# Mutating an antibody Fv against a winged helix-turn-helix protein

The target is a winged helix-turn-helix domain-containing protein from Bacteroides, possibly represented here by a single domain. The binding site spans a tyrosine-bearing loop and the neighboring strands and helices.

Target sequence: MEIHLANLRYVYDSHEFYVDDRKIQVRPQSASLLLLFLKAPYYTVTKEEIISSLWRQGDSNAGDRVRRALSDLRAFFRENSVNLSIESSGYVHSLAVLKR

Starting Fv: VH: EVQLVESGGGLVQPGGSLRLSCAASGFTFSLTYMHWVRQAPGKGLEWVASIYPYDDRTSYADSVKGRFTISADTSKNTAYLQMNSLRAEDTAVYYCARGGSDDYRPLNGPYFHYWGQGTLVTVSS VL: DIQMTQSPSSLSASVGDRVTITCRASQSISFLLAWYQQKPGKAPKLLIYSASNLQSGVPSRFSGSRSGTDFTLTISSLQPEDFATYYCQQGLRNPLTFGQGTKVEIK

In silico complex, binder last:
């Protein structure tokens, strides 16, 4: 079973990510966040969903951790030439396929 | 200009099948969420199914799950609704609708920014 | 499932009136709510998306607001063409769900 979006592919059985059929390493937190998006309806998640998924309980630093996790995932997309972006409005975040 | 044109409605017996089409133009079809929404005579609106043509990811209302299939053909810019095992309660005007604004933002995907004219499906003995 | 409870189910108003319609979500949907207008025999038309964003081509007398899970559509000065049925719709989670509708009639 696999998930495909843009030039990104995830293989469930092996837990591997591919970009343009090249196997890539993804930091655990970025992998978890990326999978949260990929499994969500309309590729859209809220701040609360990110917190509960990535960190069992929120604390005073949860907002900063969300911003850092999103920033890290954006950097991963740039560094690996993934044709995805994260669009944000308030506390709602969506994956978007880059228009070419 | 965005255009959505439904076709394929008609009269069908209970237990029968029907395939609806939604011909689309004026936008990047593969990157736009497509939906079917229905309205029984004199009743409110009910979401039926959605597809993201880019990856064929689909979702269905519980009332139609297992009986209806949404699909898309990106080469024809057309979405389809295959309706099987039709029941009297499926009688409705079926609208296709496009999610997203003119700027192609996925955040707007779960909304119905543009609608077709609708096609009537009547399920009756 | 997220239920959308719309009130009132109908109202009578005169041209020039200020009209408010409310919609309550059964759980948090953030700002992911839309308002539609439908006239008899016609497809619905989007008025407001993301709770308060006016769709292109919609007159500025329409506005939307949010307080928690309560959402309001306001028509500041009702016009003859505004007599229609209005629906809210949540866009956070499947199944996408509508309110039952509010019919705005001429008094």
């Amino acid at each position: 079973m696999e998930i495909h979006l843009a030039n990104l592919r995830y293989v469930y059985d092996s837990h591997e990510f591919y970009v343009d059929d090249r196997k890539i390493q993804v930091r655990p937190q970025s992998a978890s966040l990326l999978l949260l998006f990929l499994k969500a309806p309309y590729y859209t998640v809220t701040k609360e969903e990110i917190i509960s998924s990535l960190w069992r309980q929120g604390d005073s630093n949860a907002g900063d951790r969300v911003r850092r996790a999103l920033s890290d995932l954006r950097a991963f997309f740039r560094e690996n030439s993934v044709n995805l972006s994260i669009e944000s409005s308030g506390y709602v975040h969506s994956l978007a396929v880059l228009k070419r | 200009e965005v255009q959505l044109v439904e076709s394929g409605g008609g009269l069908v017996q209970p237990g029968g099948s029907l395939r609806l089409s939604c011909a689309a133009s004026g936008f990047t079809f593969s990157l736009t969420y497509m939906h079917w929404v229905r309205q029984a005579p004199g009743k409110g609106l009910e979401w039926v199914a959605s597809i993201y043509p880019y990856d064929d990811r689909t979702s269905y209302a519980d009332s139609v799950k297992g009986r209806f299939t949404i699909s898309a053909d990106t080469s024809k810019n057309t979405a389809y609704l295959q309706m099987n095992s039709l029941r009297a309660e499926d009688t409705a005007v079926y609208y296709c609708a496009r999610g997203g604004s003119d700027d192609y933002r996925p955040l707007n995907g779960p909304y119905f920014h543009y609608w077709g004219q609708g096609t009537l499906v009547t399920v009756s003995s | 499932d997220i239920q959308m409870t719309q009130s009132p189910s109908s109202l009578s108003a005169s041209v020039g009136d200020r009209v408010t319609i409310t919609c309550r979500a059964s759980q948090s949907i953030s700002f992911l709510l839309a308002w539609y207008q439908q006239k008899p025999g016609k497809a619905p038309k989007l008025l407001i998306y993301s709770a308060s964003n006016l769709q292109s081509g919609v007159p500025s007398r329409f506005s939307g607001s949010r307080s928690g899970t309560d959402f309001t559509l306001t028509i500041s000065s009702l016009q003859p063409e505004d007599f229609a049925t209005y629906y809210c719709q949540q866009g956070l989670r499947n199944p996408l769900t509508f309110g039952q509708g509010t019919k705005v009639e001429i008094k």

All structures and binding effects described here are computed predictions, not experimental measurements. Antibody residues carry H: for heavy chain or L: for light chain and are numbered sequentially along each chain. Unprefixed residues, such as H4 and L5, belong to the target. Each mutant is built on and compared with the reference, the best design so far.

## H:H35→S + H:R57→V + L:N94→F

H:H35 packs against Y42, and L:N94 hydrogen-bonds to it. H:R57, in CDR-H2, rests on Y43 and hydrogen-bonds to the backbone of L38, K39 and A40.

In terms of predicted binding, these mutations make the binder inferior to the reference. No reliable pose emerges. Valine and phenylalanine cannot form those side-chain hydrogen bonds, but no single mutation can be blamed.

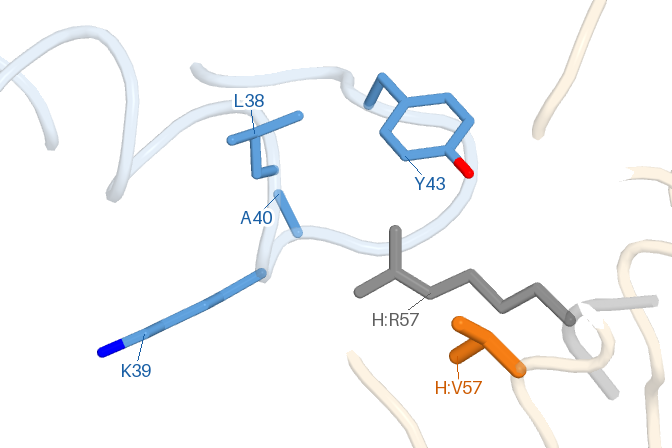
H:R57→V beside target L38, K39, A40 and Y43, with the old side chain gray, the new one orange and target residues blue. Here and below, any dashes link polar atoms that lie close in one sampled model; some don't hold up in repeat predictions, and the text doesn't count them.

## H:S50→P + H:R57→E

H:S50 hydrogen-bonds to Y42, while H:R57 engages the nearby target backbone.

When this pair is introduced, predicted binding declines, and the binder's placement is uncertain. Proline lacks serine's hydroxyl, and glutamate cannot donate hydrogen bonds to backbone carbonyls. Either could be responsible.

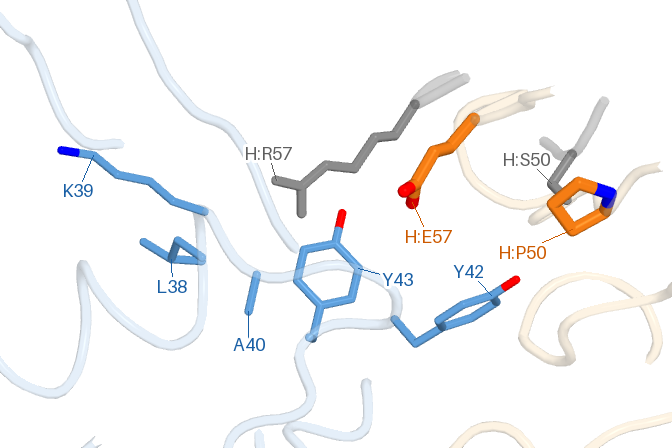
H:R57→E and H:S50→P with target L38, K39, A40, Y42 and Y43.

## H:S50→K

Here only the serine bonded to Y42 changes.

With lysine, the binder is expected to bind less avidly, and no dependable complex is modelled. A long, charged side chain probably fits poorly among the residues surrounding Y42.

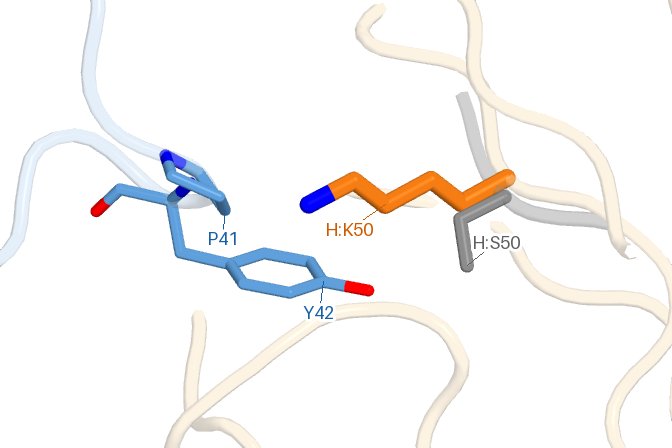
H:S50→K near target P41 and Y42, with the mutant laid onto the reference pose.

## H:Y54→D + L:L32→W

H:Y54 lies against L5, A6 and V97 and hydrogen-bonds to the A6 backbone. L:L32 contacts V92.

This combination weakens predicted affinity and leaves the pose unresolved. Aspartate may suit the nonpolar patch poorly, or tryptophan may crowd V92.

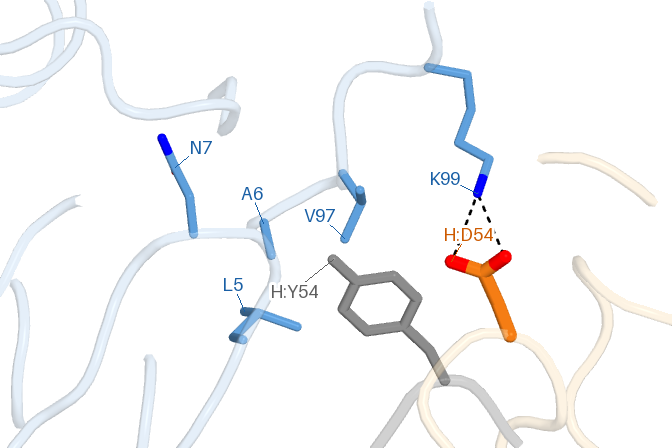
H:Y54→D with target L5, A6, N7, V97 and K99.

## H:L31→R + H:Y104→L + H:P110→Y

H:L31 packs against V97 and H:P110 against Y42. H:Y104, in CDR-H3, has no consistent target contact.

The mutant's computed binding underperforms the reference. Without a trustworthy pose the cause is unclear, although a charge beside nonpolar V97 is one candidate.

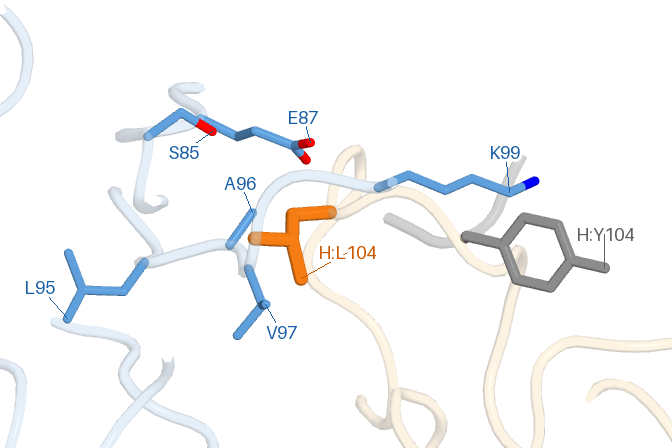
H:Y104→L near target S85, E87, L95, A96, V97 and K99, with the mutant laid onto the reference pose.

## H:Y54→L + H:R57→Y + L:L92→G

H:Y54 covers L5, A6 and V97, H:R57 bonds to the L38–A40 backbone, and L:L92 grazes T46.

These mutations yield a binder predicted to grip about as firmly as the reference, which stays in place. The pose shifts: H:L54 retains only V97, H:Y57 has no stable contact, L:G92 brushes P41, and H:P106 leaves L95 and A96. New hydrogen bonds, from the H:N108 backbone to T44 and S94 and from L:S30 to T46, may compensate. The arginine thus appears dispensable in this pose.

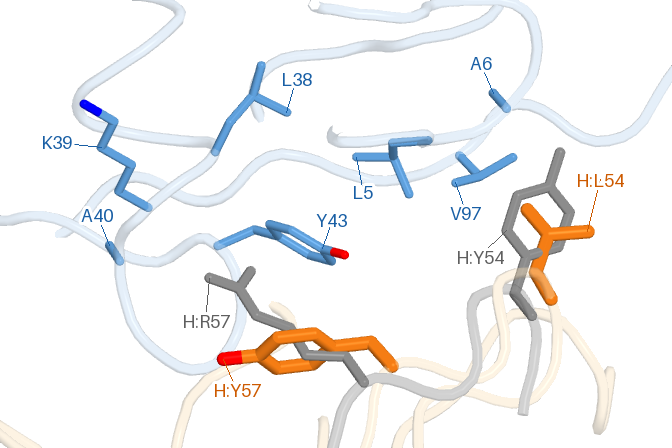
H:Y54→L and H:R57→Y with target L5, A6, L38, K39, A40, Y43 and V97.

## H:P106→F

This CDR-H3 proline sits against L95 and A96.

In terms of predicted binding, phenylalanine leaves the binder on par with the reference and is not kept. It only skims E87, while H:R105 loses E87 and H:L107 loses V92. The contacts do not explain why these losses are tolerated.

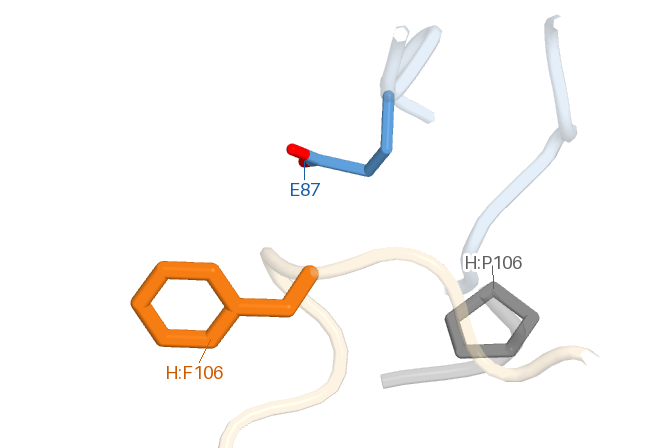
H:P106→F near target E87, with the reference binder laid onto the new pose.

## H:D55→N

H:D55, in CDR-H2, hydrogen-bonds to Y43.

When asparagine is introduced, predicted binding improves greatly, and this mutant becomes the reference. H:N55 keeps the Y43 bond and adds one to the H4 backbone, although H:P106 loses L95. Asparagine is about the size of aspartate, but its neutral amide can donate as well as accept hydrogen bonds. That probably lets it bridge both partners without burying a charge.

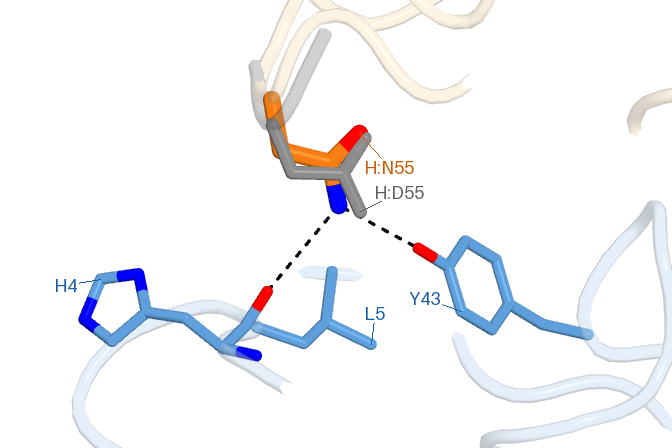
H:D55→N with target H4, L5 and Y43.

## H:G109→Q + H:P110→Y

Both CDR-H3 residues lie by Y42, the glycine only just touching it and the proline packed against it.

With these mutations, the binder is expected to bind much as before, so the reference stands. Both new side chains contact Y42, and H:Y110 also reaches T44. H:T28 gains a hydrogen bond to K99, and L:N94 packs against Y42. Larger residues seem to fit here without benefit, so H:P110→Y alone probably does not explain the earlier decline with H:L31→R + H:Y104→L.

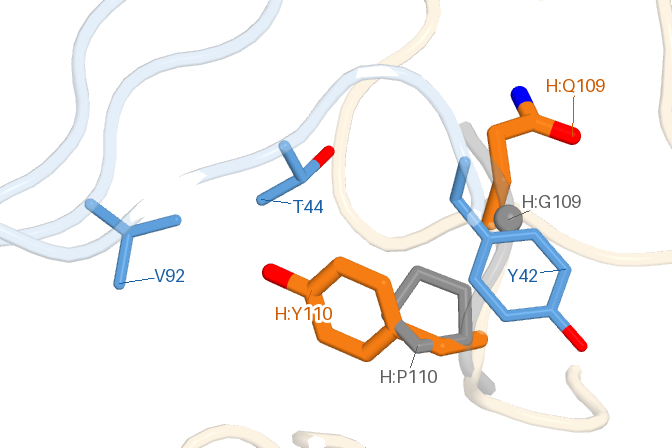
H:P110→Y and H:G109→Q with target Y42, T44 and V92.

## H:Y33→R + H:Y54→V

H:Y33, in CDR-H1, touches both Y42 and Y43. H:Y54 covers L5, A6 and V97.

The pair weakens predicted affinity. H:R33 reaches only Y42, and H:V54 makes no lasting contact. H:H35 also loses Y42, although L:N94 gains packing there. Lost aromatic surface at either mutated position is a plausible cause.

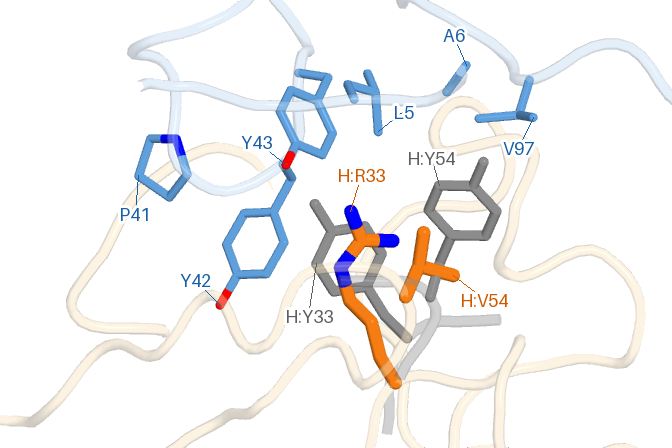
H:Y33→R and H:Y54→V with target L5, A6, P41, Y42, Y43 and V97.

## H:Y33→W + L:F31→Y

H:Y33 spans Y42 and Y43, while L:F31, in CDR-L1, lightly touches Y91.

This mutant's computed binding outperforms the reference, and both mutations are carried forward. H:W33 keeps both tyrosine contacts, and L:Y31 settles against Y91. H:T28 now packs on and hydrogen-bonds to K99, and L:N94 packs against Y42. The broader indole may cover the tyrosines better, but the light-chain change could contribute as much.

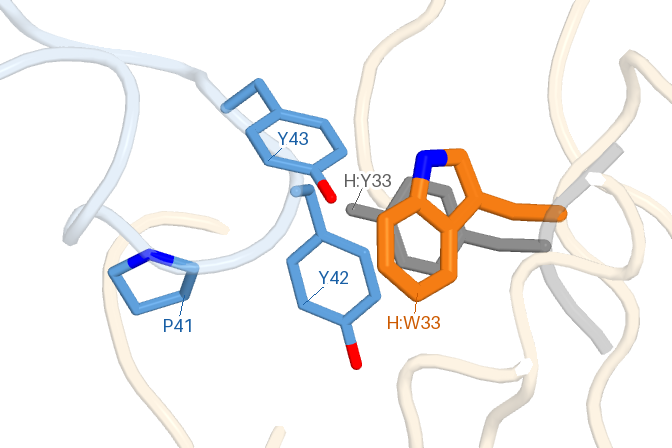
H:Y33→W with target P41, Y42 and Y43.

## H:Y52→I + L:Y31→L

H:Y52 rests against Y43, and L:Y31 against Y91.

These mutations yield a binder predicted to grip far less firmly than the reference. H:I52 has no consistent contact, L:L31 merely brushes S89 and V92, and H:T28 loses its packing on K99. A hydrogen bond from H:Y54 to the A6 backbone does not make up for this. The shorter aliphatic side chains probably cannot replace the contacts between rings, though their shares of the loss are unknown.

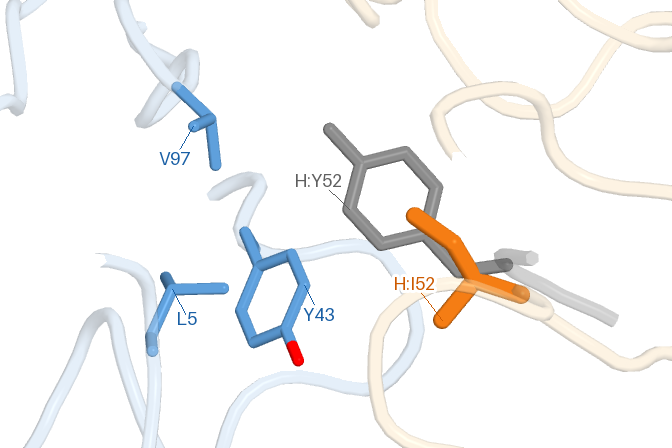
H:Y52→I with target L5, Y43 and V97.

## H:S59→P + L:N94→H

H:S59 grazes Y42. L:N94, in CDR-L3, both packs against it and hydrogen-bonds to it.

In terms of predicted binding, this pair makes the binder inferior to the reference. Yet H:P59 still grazes Y42, and L:H94 keeps the asparagine's interactions while adding P41. H:P110 gains T44, and L:S30 and L:L32 engage T46. The contacts do not account for the decline, though proline might strain the heavy-chain backbone.

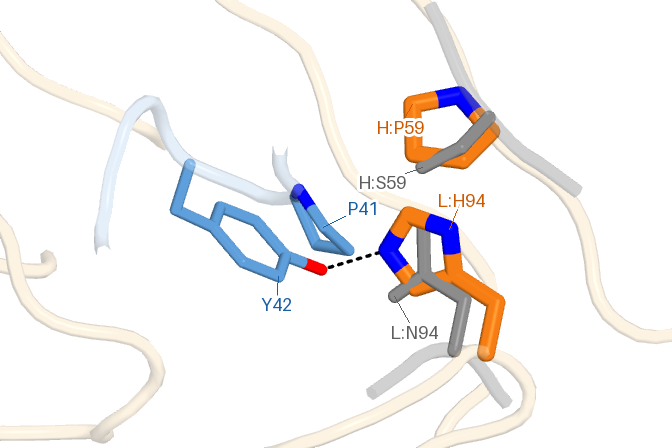
L:N94→H and H:S59→P with target P41 and Y42.

## H:Y54→F + H:N108→L + L:L32→V

In the current reference, H:Y54 contacts A6 and V97, H:N108 only skims T44 and S94, and L:L32 meets V92.

When these mutations are introduced, predicted binding improves, giving a new reference. H:F54 lies against H4, L5 and A6, H:L108 covers E87, S88, S89 and S94, and L:V32 retains V92. Elsewhere, H:Y52 gains L5, H:Y104 gains K99 and H:P106 gains A96, while H:L31 loses K99, L:S30 loses T46 and L:Y31 loses Y91. Closer packing against the strands is a likely explanation, but no mutation can be credited individually.

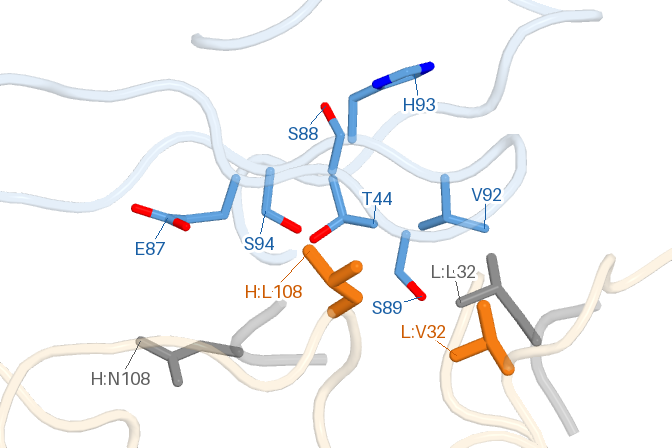
H:N108→L and L:L32→V with target T44, E87, S88, S89, V92, H93 and S94.

## H:N55→Y + H:G109→I

H:N55 bridges the H4 backbone and Y43, whereas H:G109 has no stable target contact.

With these mutations, the binder is expected to bind far less avidly, and no convincing pose is found. Tyrosine is probably too large to reproduce the bridge, and isoleucine might also distort CDR-H3.

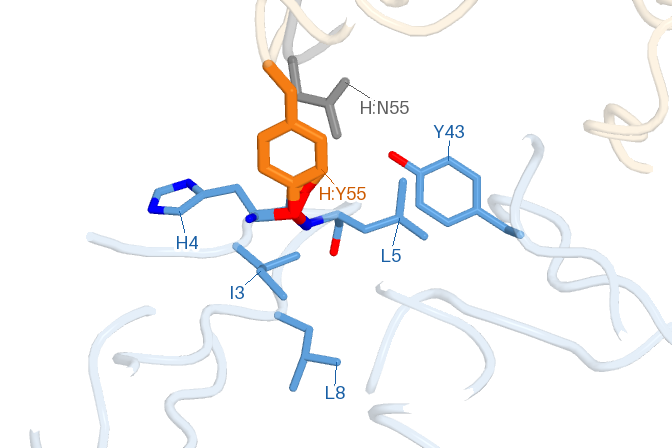
H:N55→Y with target I3, H4, L5, L8 and Y43.

## H:W33→F + L:L96→I

H:W33 contacts Y42 and Y43, and L:L96 contacts Y42.

The pair weakens predicted affinity. Both replacements keep their partners, but H:R57 loses its hydrogen bond to the K39 backbone. A smaller ring or a differently branched side chain may loosen the fit around the tyrosine loop.

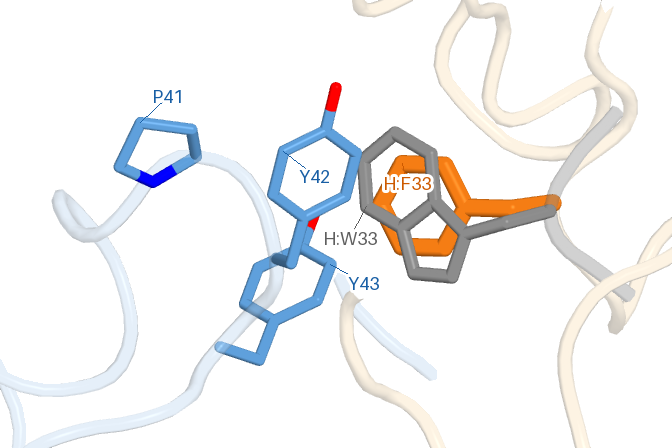
H:W33→F with target P41, Y42 and Y43.

## H:N55→V + L:S30→N + L:L96→I

H:N55 bonds to H4 and Y43, L:S30 lightly touches T46 and V92, and L:L96 packs against Y42.

This mutant's computed binding falls far below that of the reference. H:V55 touches L5 but forms neither hydrogen bond, and H:F54 loses H4 and L5. L:I96 retains Y42. The gains, L:N30 packing on T46 and bonding to E48, and H:L31 reaching K99, do not compensate. Loss of the amide is the likeliest cause, given its large effect when introduced alone.

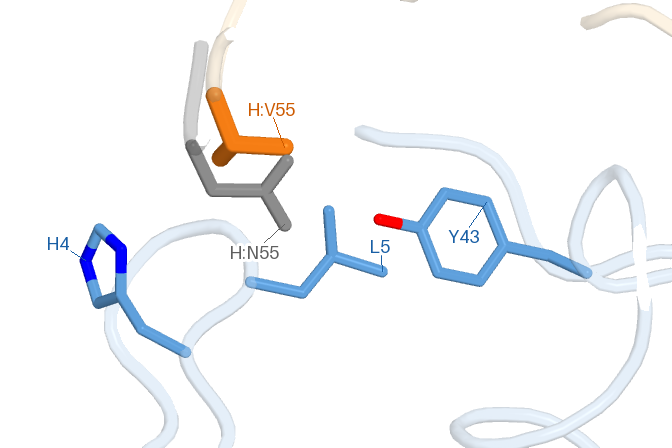
H:N55→V with target H4, L5 and Y43.

## The resulting design

The best design carries H:Y33→W + H:Y54→F + H:D55→N + H:N108→L + L:F31→Y + L:L32→V. It is predicted to bind far better than the starting Fv, with a confidently modelled interface.

Final Fv: VH: EVQLVESGGGLVQPGGSLRLSCAASGFTFSLTWMHWVRQAPGKGLEWVASIYPFNDRTSYADSVKGRFTISADTSKNTAYLQMNSLRAEDTAVYYCARGGSDDYRPLLGPYFHYWGQGTLVTVSS VL: DIQMTQSPSSLSASVGDRVTITCRASQSISYVLAWYQQKPGKAPKLLIYSASNLQSGVPSRFSGSRSGTDFTLTISSLQPEDFATYYCQQGLRNPLTFGQGTKVEIK

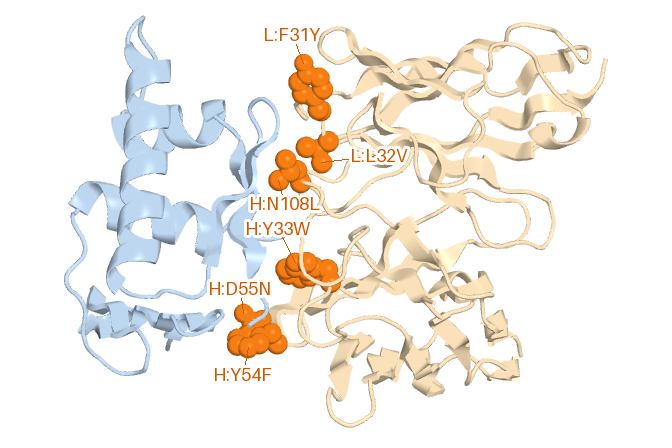
The whole final complex, with the target pale blue, the binder pale orange and side chains that differ from the start as orange spheres.

## What the predictions favor against this target

Y42 and Y43 form the center of the site. The predictions favor enclosing them with aromatic residues at H:W33 and H:Y52, supported by H:H35 and L:L96, with compact hydrogen-bonding side chains at H:S50 and L:N94. The clearest preference is for a small neutral amide at H:N55, linking Y43 to the H4 backbone. H:R57 ties down the L38–A40 backbone, although one shifted pose manages without it.

Around this center, the favored design places an aromatic ring at H:F54 against H4–A6, and nonpolar residues at H:L108 over E87–S89 and S94 and at L:V32 against V92. These were introduced together, so their individual value is uncertain. At the edges, L:R93 forms a salt bridge with E49 and H:T28 hydrogen-bonds to K99.

The predictions disfavor lysine at H:S50 and aspartate in place of H:N55. Evidence from combined mutations also argues against bulky or nonpolar replacements for H:N55, and against giving up the rings at H:W33 and H:Y52. Extra bulk at H:P106, H:G109 and H:P110 can be tolerated but brings no predicted gain, and additional contacts alone do not ensure better predicted binding.